The site on arsenate reductase from Actinomycetes posed a mixed chemical problem: its helices and loops placed nonpolar side chains close to arginines and acidic residues, so a binder had to cover greasy surface while accommodating charges of both signs. The binder was a nanobody, numbered here sequentially along its chain, as is the target. Every structure and effect described was predicted, and none was measured.

Target sequence: MDIDATFLPSSCTLPTAERPLRLAEFADLFARSASGPVRVSPTRLRLTLDDDPVVLATARDLAGRESACCSFFTFDFGDGGALTVDVPPAQATVLDGLERLAR

Starting nanobody: QGQLVESGGGLVQPGGSLRLSCADAGSFFGVLLMGWYRQAPGKERELVARITVYGVARYADFVKGRFTISRDNAKSTLYLQMNSLKPEDTAMYYCAKVVWEGQYLVEDYWGQGTRVTVSA

Predicted complex (target, then binder):
Amino acid sequence: MDIDATFLPSSCTLPTAERPLRLAEFADLFARSASGPVRVSPTRLRLTLDDDPVVLATARDLAGRESACCSFFTFDFGDGGALTVDVPPAQATVLDGLERLAR
Amino acid sequence: QGQLVESGGGLVQPGGSLRLSCADAGSFFGVLLMGWYRQAPGKERELVARITVYGVARYADFVKGRFTISRDNAKSTLYLQMNSLKPEDTAMYYCAKVVWEGQYLVEDYWGQGTRVTVSA
Repeated sequence: MDIDATFLPSSCTLPTAERPLRLAEFADLFARSASGPVRVSPTRLRLTLDDDPVVLATARDLAGRESACCSFFTFDFGDGGALTVDVPPAQATVLDGLERLAR
Repeated sequence: QGQLVESGGGLVQPGGSLRLSCADAGSFFGVLLMGWYRQAPGKERELVARITVYGVARYADFVKGRFTISRDNAKSTLYLQMNSLKPEDTAMYYCAKVVWEGQYLVEDYWGQGTRVTVSA
């Protein structure tokens, strides 16, 4: 069903049919719990999540699952709900998509 | 992806109500979220409300419970119920959707807007 003959980045194992579902999970997280995305650079996006243990646990689980299947993401959780997302330059357009979900 | 068409704008007194509609003639496949944005003359476009495919809604702080976003899947239509309207709500209101286009490609699609004027 989800056979993609064009390789995803070598570290990305999420089947293509599941990609919109994962993106919808990010959209829901951001809608519930995120404020004002700041695109720091073509490769860095910063968000502020509600500083709430349930929100942060959900966000860490989602980020962990995404990193496990698509290793070009780096998610860094800072103090006060800060979340920084970095990608290599080749994946800057991936970050554009994530930013659109947060706006 | 199809055309988004807004309607329901108009002139209303302060404290009044309007219901905006956004008809989506395009495919629902890949739609991740839909939303309403507004732009007053000389201002930047700003979020009013967004709703995800799972029904999670988000509102700008200035809404303060006055507006409700909803979606009617049977009619392929997004709504914005606006109550307790204030002169500050005067703006062009735009419908938008965010669509997954394959791989990690995500694109915005925008309507042409419907004008809301709130004046005494």

In the starting model, CDR1 lay against target residues including L23 and L101, CDR2 reached target D28 and the C-terminus, and CDR3 stretched from target R19 to target R100. Each design made one replacement in the running best.

Y104→F, in CDR3, gave a predicted gain. The tyrosine had hydrogen-bonded to target R19 and rested against it and target C70, F72 and V94. Phenylalanine gave up the hydrogen bond and the C70 contact, kept the others, and reached target F7, C12 and F73. This largely nonpolar pocket seemed to suit a ring without a hydroxyl. The design became the running best.

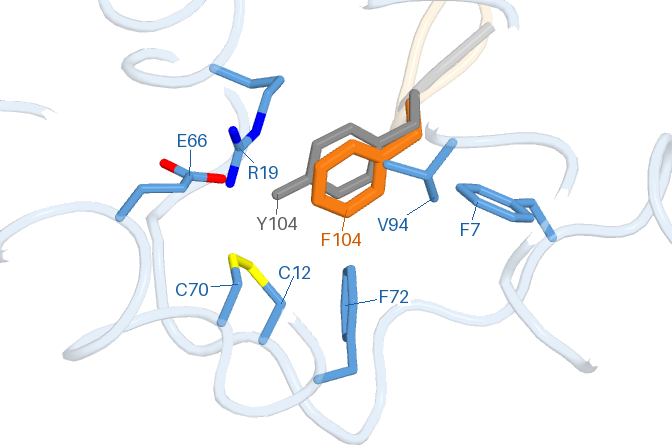
Y104→F, with the old side chain in gray, the new one in orange, and target residues including F7, C12, R19, F72 and V94 in blue. Each close-up shows one of several predicted models, with close polar atoms joined by dashes; some don't hold up in repeat predictions, and the text doesn't count them.

With W100→R, also in CDR3, predicted binding was much weaker. The tryptophan had covered target T16, R19, P20 and L23, and the arginine variant could not be placed reliably on the target. Losing a broad ring and bringing a positive charge near target R19 were both plausible causes.

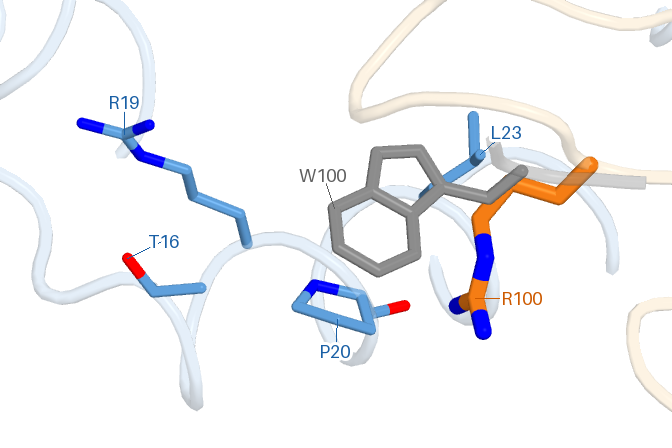
W100→R beside target T16, R19, P20 and L23.

V56→F, in CDR2, reduced predicted binding. Valine had touched target A31 and R32, whereas phenylalanine met target D28 and R32. Binder T52 also lost its contact with target A27, which binder L33 picked up. The larger ring may have fitted poorly over A31 and disturbed the neighbouring packing, and valine was retained.

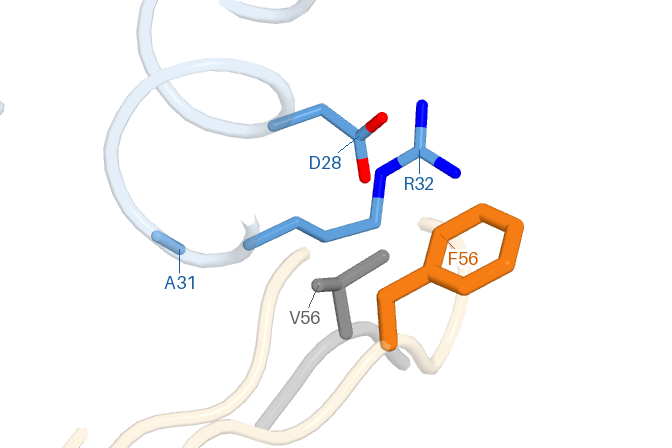
V56→F with target D28, A31 and R32.

The CDR3 replacement V106→E produced a large predicted loss. Valine had sat against target G97 while its backbone hydrogen-bonded to target R100. No dependable complex emerged with glutamate. A glycine lets a partner come very close to a helix, and a carboxylate there would probably have shed water without adequate compensation.

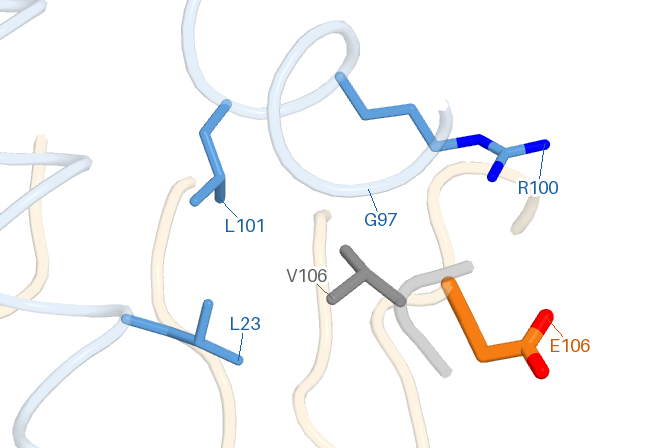
V106→E, overlaid on the earlier design's pose, with target L23, G97, R100 and L101.

V98→Q, near the base of CDR3, made the nanobody far less likely to bind, by the model. Valine had only grazed target R100 and L101, yet the glutamine design had no trustworthy binding position. Such light contacts did not explain the size of the loss; an effect on the shape of the loop was one possibility.

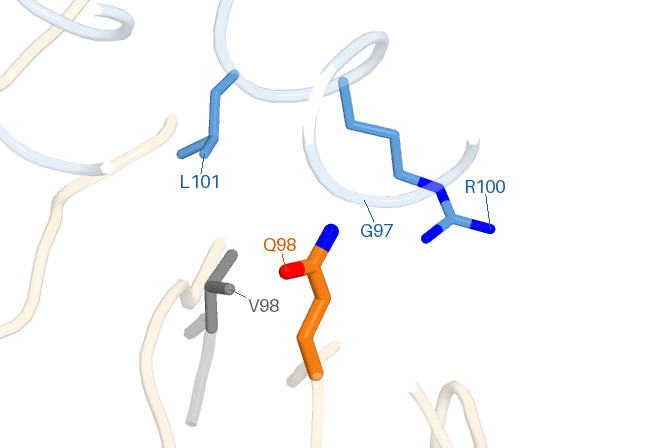
V98→Q near target G97, R100 and L101.

For W100→K, predicted binding was sharply reduced. The CDR3 ring that had spanned target T16, R19, P20 and L23 was gone, and the model could not settle on a complex. As with arginine, a flexible cation appeared to be a poor substitute for a flat aromatic surface.

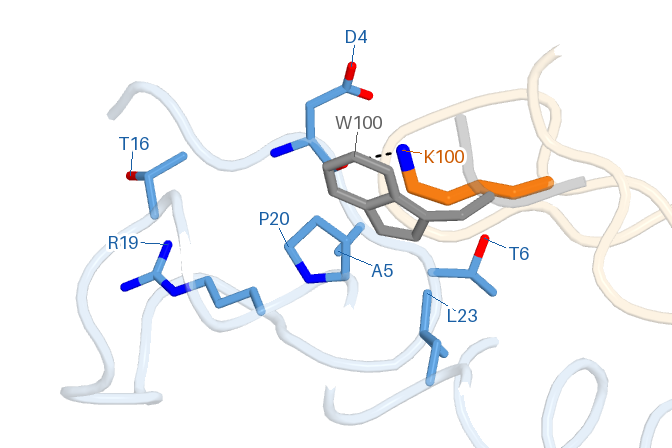
W100→K among target residues including T16, R19, P20 and L23.

In CDR1, L32→Q led to much weaker predicted binding. Leucine had nestled among target L23, A24 and L101, linking nonpolar surfaces on separate helices. The glutamine design's placement was uncertain. Since the two side chains are similar in size, the polar amide was the likelier problem.

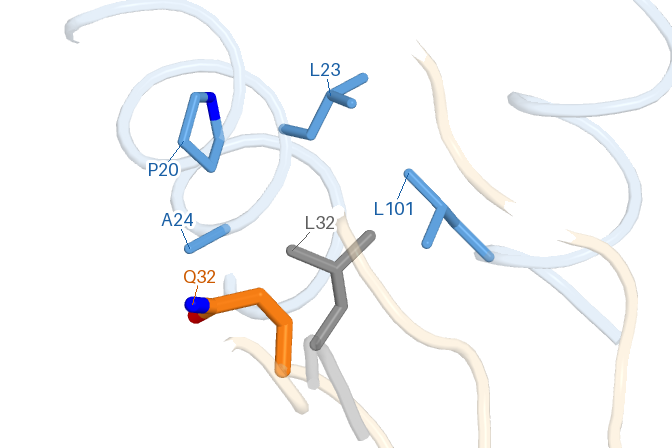
L32→Q, superimposed on the earlier design's pose, with target P20, L23, A24 and L101.

D108→E, toward the end of CDR3, improved predicted binding. Aspartate had leaned on target R100 and formed a salt bridge with it. Glutamate still lay against that arginine but paired its charge with target R103. Elsewhere, binder R58 moved its hydrogen bond from the backbone of target A34 to that of A102, and binder V56 left target R32. The extra methylene probably gave the acid better reach among the C-terminal arginines. E108 joined F104 in the running best.

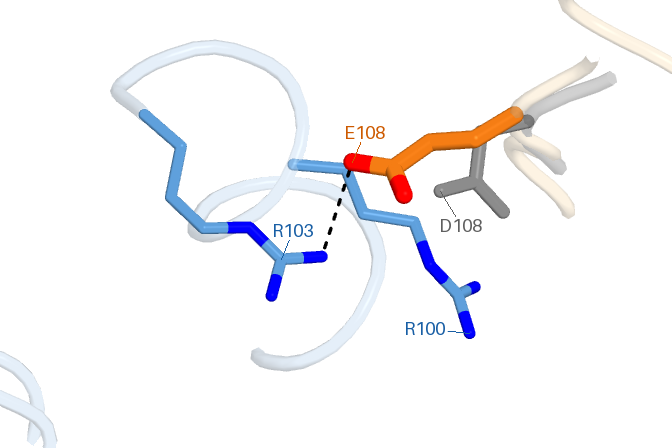
D108→E with target R100 and R103.

T52→K, in CDR2, brought a large predicted loss. Threonine had fitted against target A27 and D28 and hydrogen-bonded to D28. Lysine might in principle have paired with that acid, but no credible bound arrangement was found. The position probably lay too close to the helix for so long a side chain.

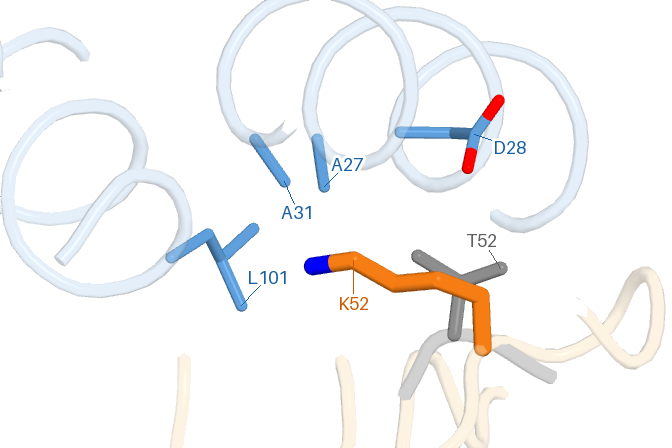
T52→K beside target A27, D28, A31 and L101.

After Y54→R, in the same loop, predicted binding was stronger. Tyrosine had contacted target A24 and D28. Arginine preserved those contacts, extended to target E25 and formed a salt bridge with D28, although binder L32 lost touch with target A24. Matching this acidic patch with a positive charge was the likely benefit. R54 was carried forward with F104 and E108.

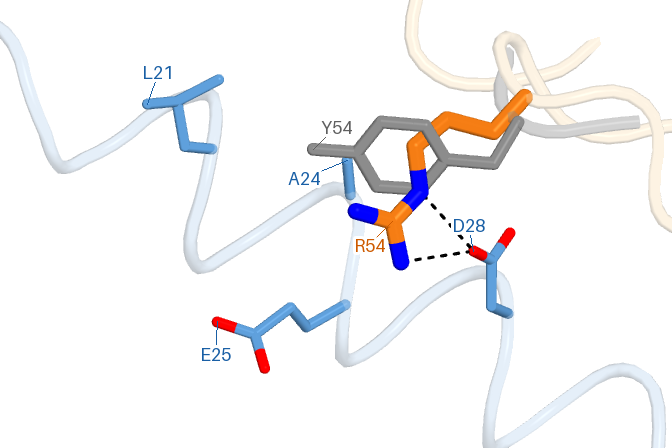
Y54→R with target L21, A24, E25 and D28.

L32→K left the design far less likely to bind, by the model. In the running best, this CDR1 leucine lay against target L23 and L101; with lysine, the complex could not be modelled with confidence. Together with the glutamine result, this suggested that the leucine-lined patch needed a nonpolar partner.

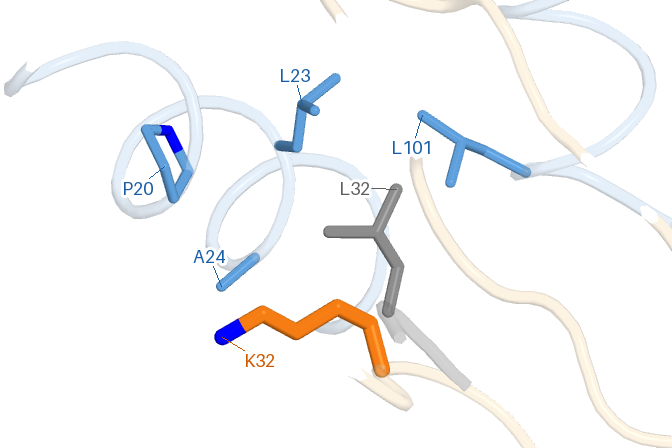
L32→K near target P20, L23, A24 and L101.

Predicted binding was reduced by W100→Y in CDR3. Tyrosine held on to target R19, P20 and L23 but did not reach T16. Binder Q103 and F104 gained contacts with target L8 and P9, respectively, while binder V106 lost one with target L101. The smaller ring apparently did only part of the tryptophan's job.

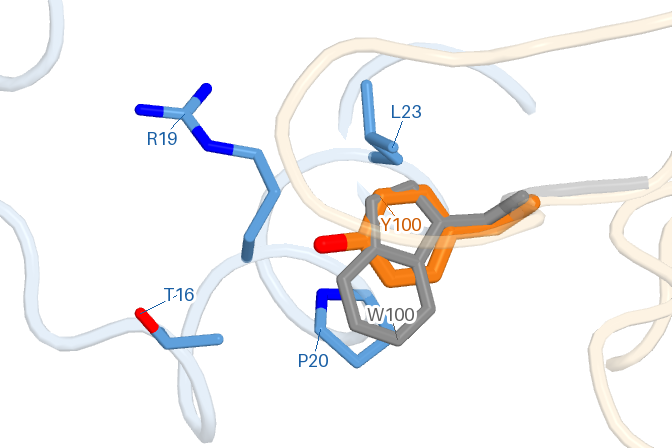
W100→Y against target T16, R19, P20 and L23.

V56→H, in CDR2, resulted in a predicted loss. Valine at this stage touched target D28 and A31. Histidine added a hydrogen bond to D28 but left A31, and binder V106 again parted from target L101. Both rings tried here had forfeited A31, which suggested that a compact fit mattered more than an added polar bond.

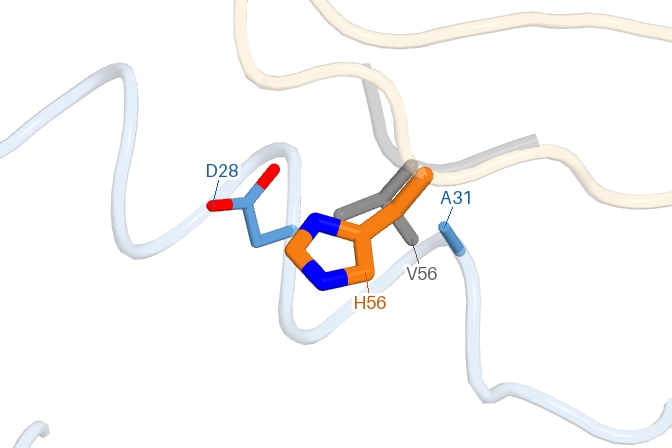
V56→H with target D28 and A31.

With F104→W, predicted binding was essentially unchanged. The CDR3 phenylalanine had contacted target C12, R19, F72, F73 and V94. Tryptophan exchanged C12 for target L23 and E66, and binder V106 lost target L101. The pocket seemed to accept a larger aromatic group without rewarding it, so F104 stayed.

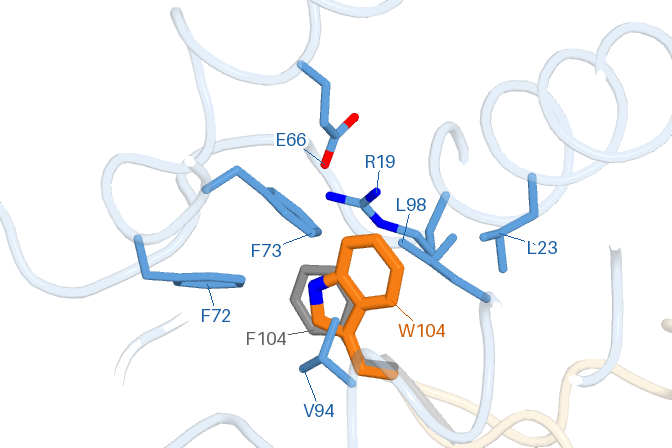
F104→W among target R19, L23, E66, F72, F73, V94 and L98.

R50→W, at the start of CDR2, weakened predicted binding. Arginine had hydrogen-bonded to the backbone of target L101, A102 and R103, whereas tryptophan merely rested on R103. Binder Y37 also lost its hydrogen bond to that residue's backbone, and binder V106 and E108 lost packing against target L101 and R100, respectively, though binder L33 gained target A27. Bulk apparently could not replace a guanidinium group donating hydrogen bonds to the end of a helix.

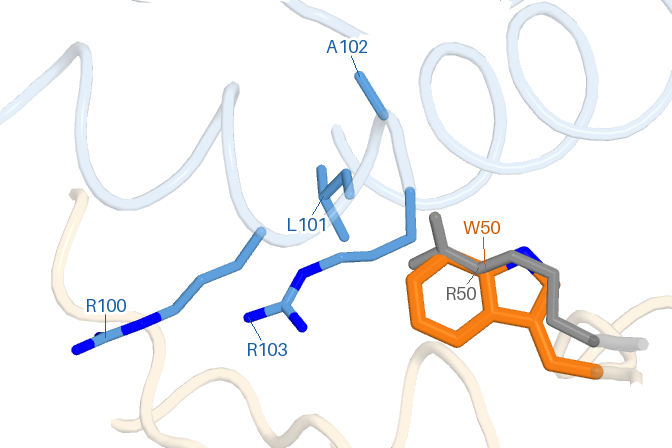
R50→W beside target R100, L101, A102 and R103.

R50→G also gave a predicted loss. Glycine made no lasting contact with the target, leaving the backbone of target L101 to R103 without its arginine partner. Binder R58 gained a hydrogen bond to the backbone of target F30, and binder V106 lost target L101. That both a large and a minimal residue fell short pointed to the arginine's hydrogen bonds as its main contribution.

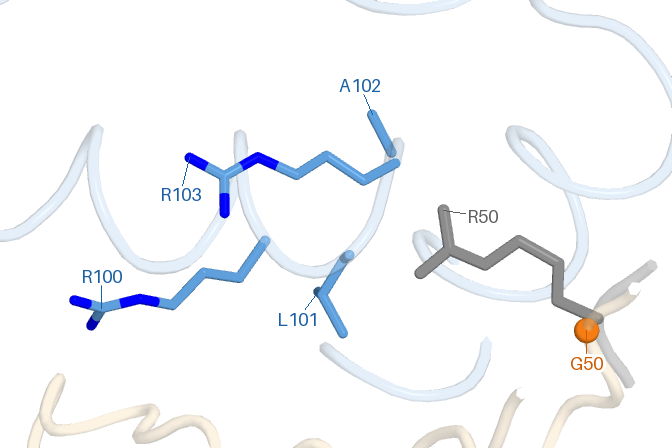
R50→G with target R100, L101, A102 and R103.

The F104→D design was less likely to bind, by the model. Of the pocket that the CDR3 ring had occupied, aspartate touched only target V94, losing C12, R19, F72 and F73. Binder Y37 gained packing against target R103. A short, charged side chain presumably left the nonpolar pocket underfilled, and it formed no salt bridge with target R19 in return.

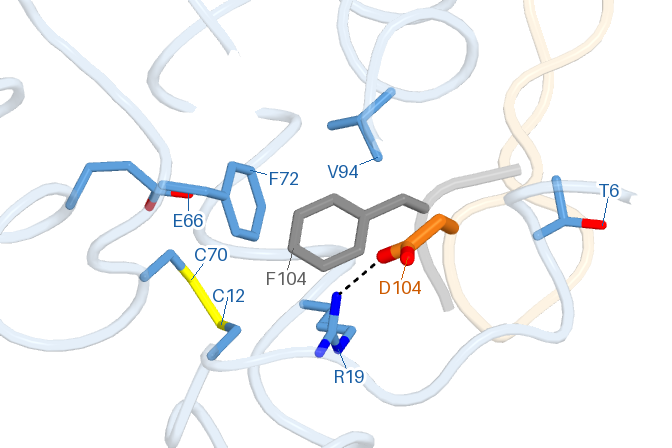
F104→D among target residues including C12, R19, E66, F72 and V94.

T52→S left predicted binding about the same. Serine kept this CDR2 position's hydrogen bond to target D28 but lost the packing against A27 and D28. Binder R50 traded a hydrogen bond to the backbone of target A102 for one to A27, while binder R54 and V106 lost packing against target D28 and L101, respectively. A small hydroxyl-bearing residue seemed sufficient, and the running best kept T52.

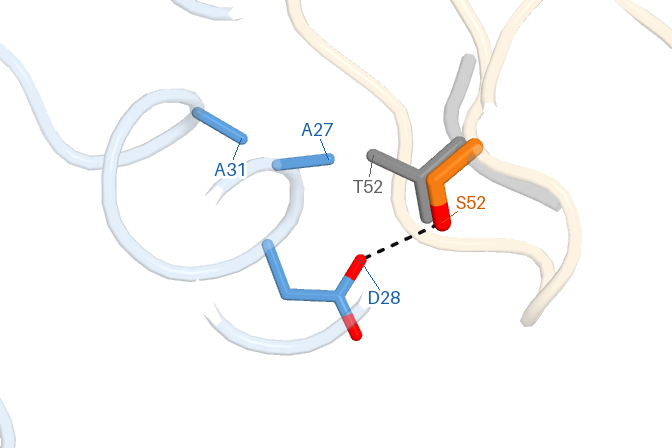
T52→S near target A27, D28 and A31.

W100→R, now made in the design carrying E108 and R54, reduced predicted binding. This time the complex could be modelled: the new arginine touched target P20 and L23 but lacked the tryptophan's contacts with T16 and R19, and binder R54 slipped from target A24 and E25. The loss was milder than before, suggesting that the rest of the interface influenced the penalty, but tryptophan was preferred in both settings.

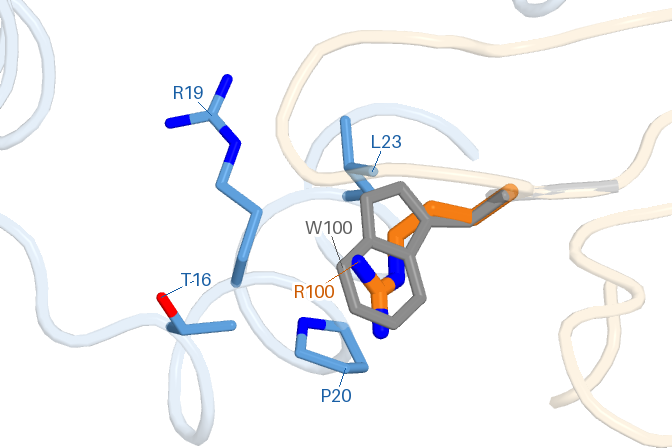
W100→R with target T16, R19, P20 and L23.

The best design overall was Y54→R/Y104→F/D108→E. Its predicted binding was much stronger than that of the starting nanobody, and its interface was modelled with confidence.

Final sequence: QGQLVESGGGLVQPGGSLRLSCADAGSFFGVLLMGWYRQAPGKERELVARITVRGVARYADFVKGRFTISRDNAKSTLYLQMNSLKPEDTAMYYCAKVVWEGQFLVEEYWGQGTRVTVSA

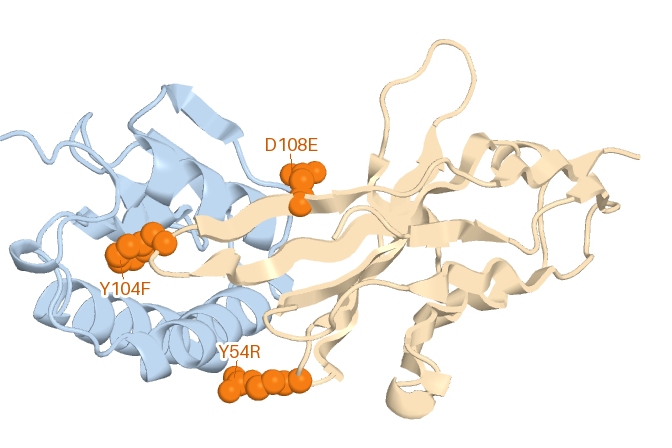
The whole final complex, with the target in pale blue, the binder in pale orange, and the side chains that differ from the start as orange spheres.

For this target, the predictions favored a nonpolar core with matched charges around it. On the binder, that meant tryptophan at 100 over target T16 to L23, phenylalanine or tryptophan at 104 in the pocket around target F72 and V94, leucine at 32 against target L23 and L101, and valines at 56, 98 and 106. The favored polar residues were arginine at 50 for the target's C-terminal backbone, threonine or serine at 52 and arginine at 54 for target D28, and glutamate at 108 for target R100 and R103. The predictions argued against charges or polar amides in the nonpolar core, a smaller ring at binder position 100, rings at 56, a long side chain at 52, and removal of the arginine at 50.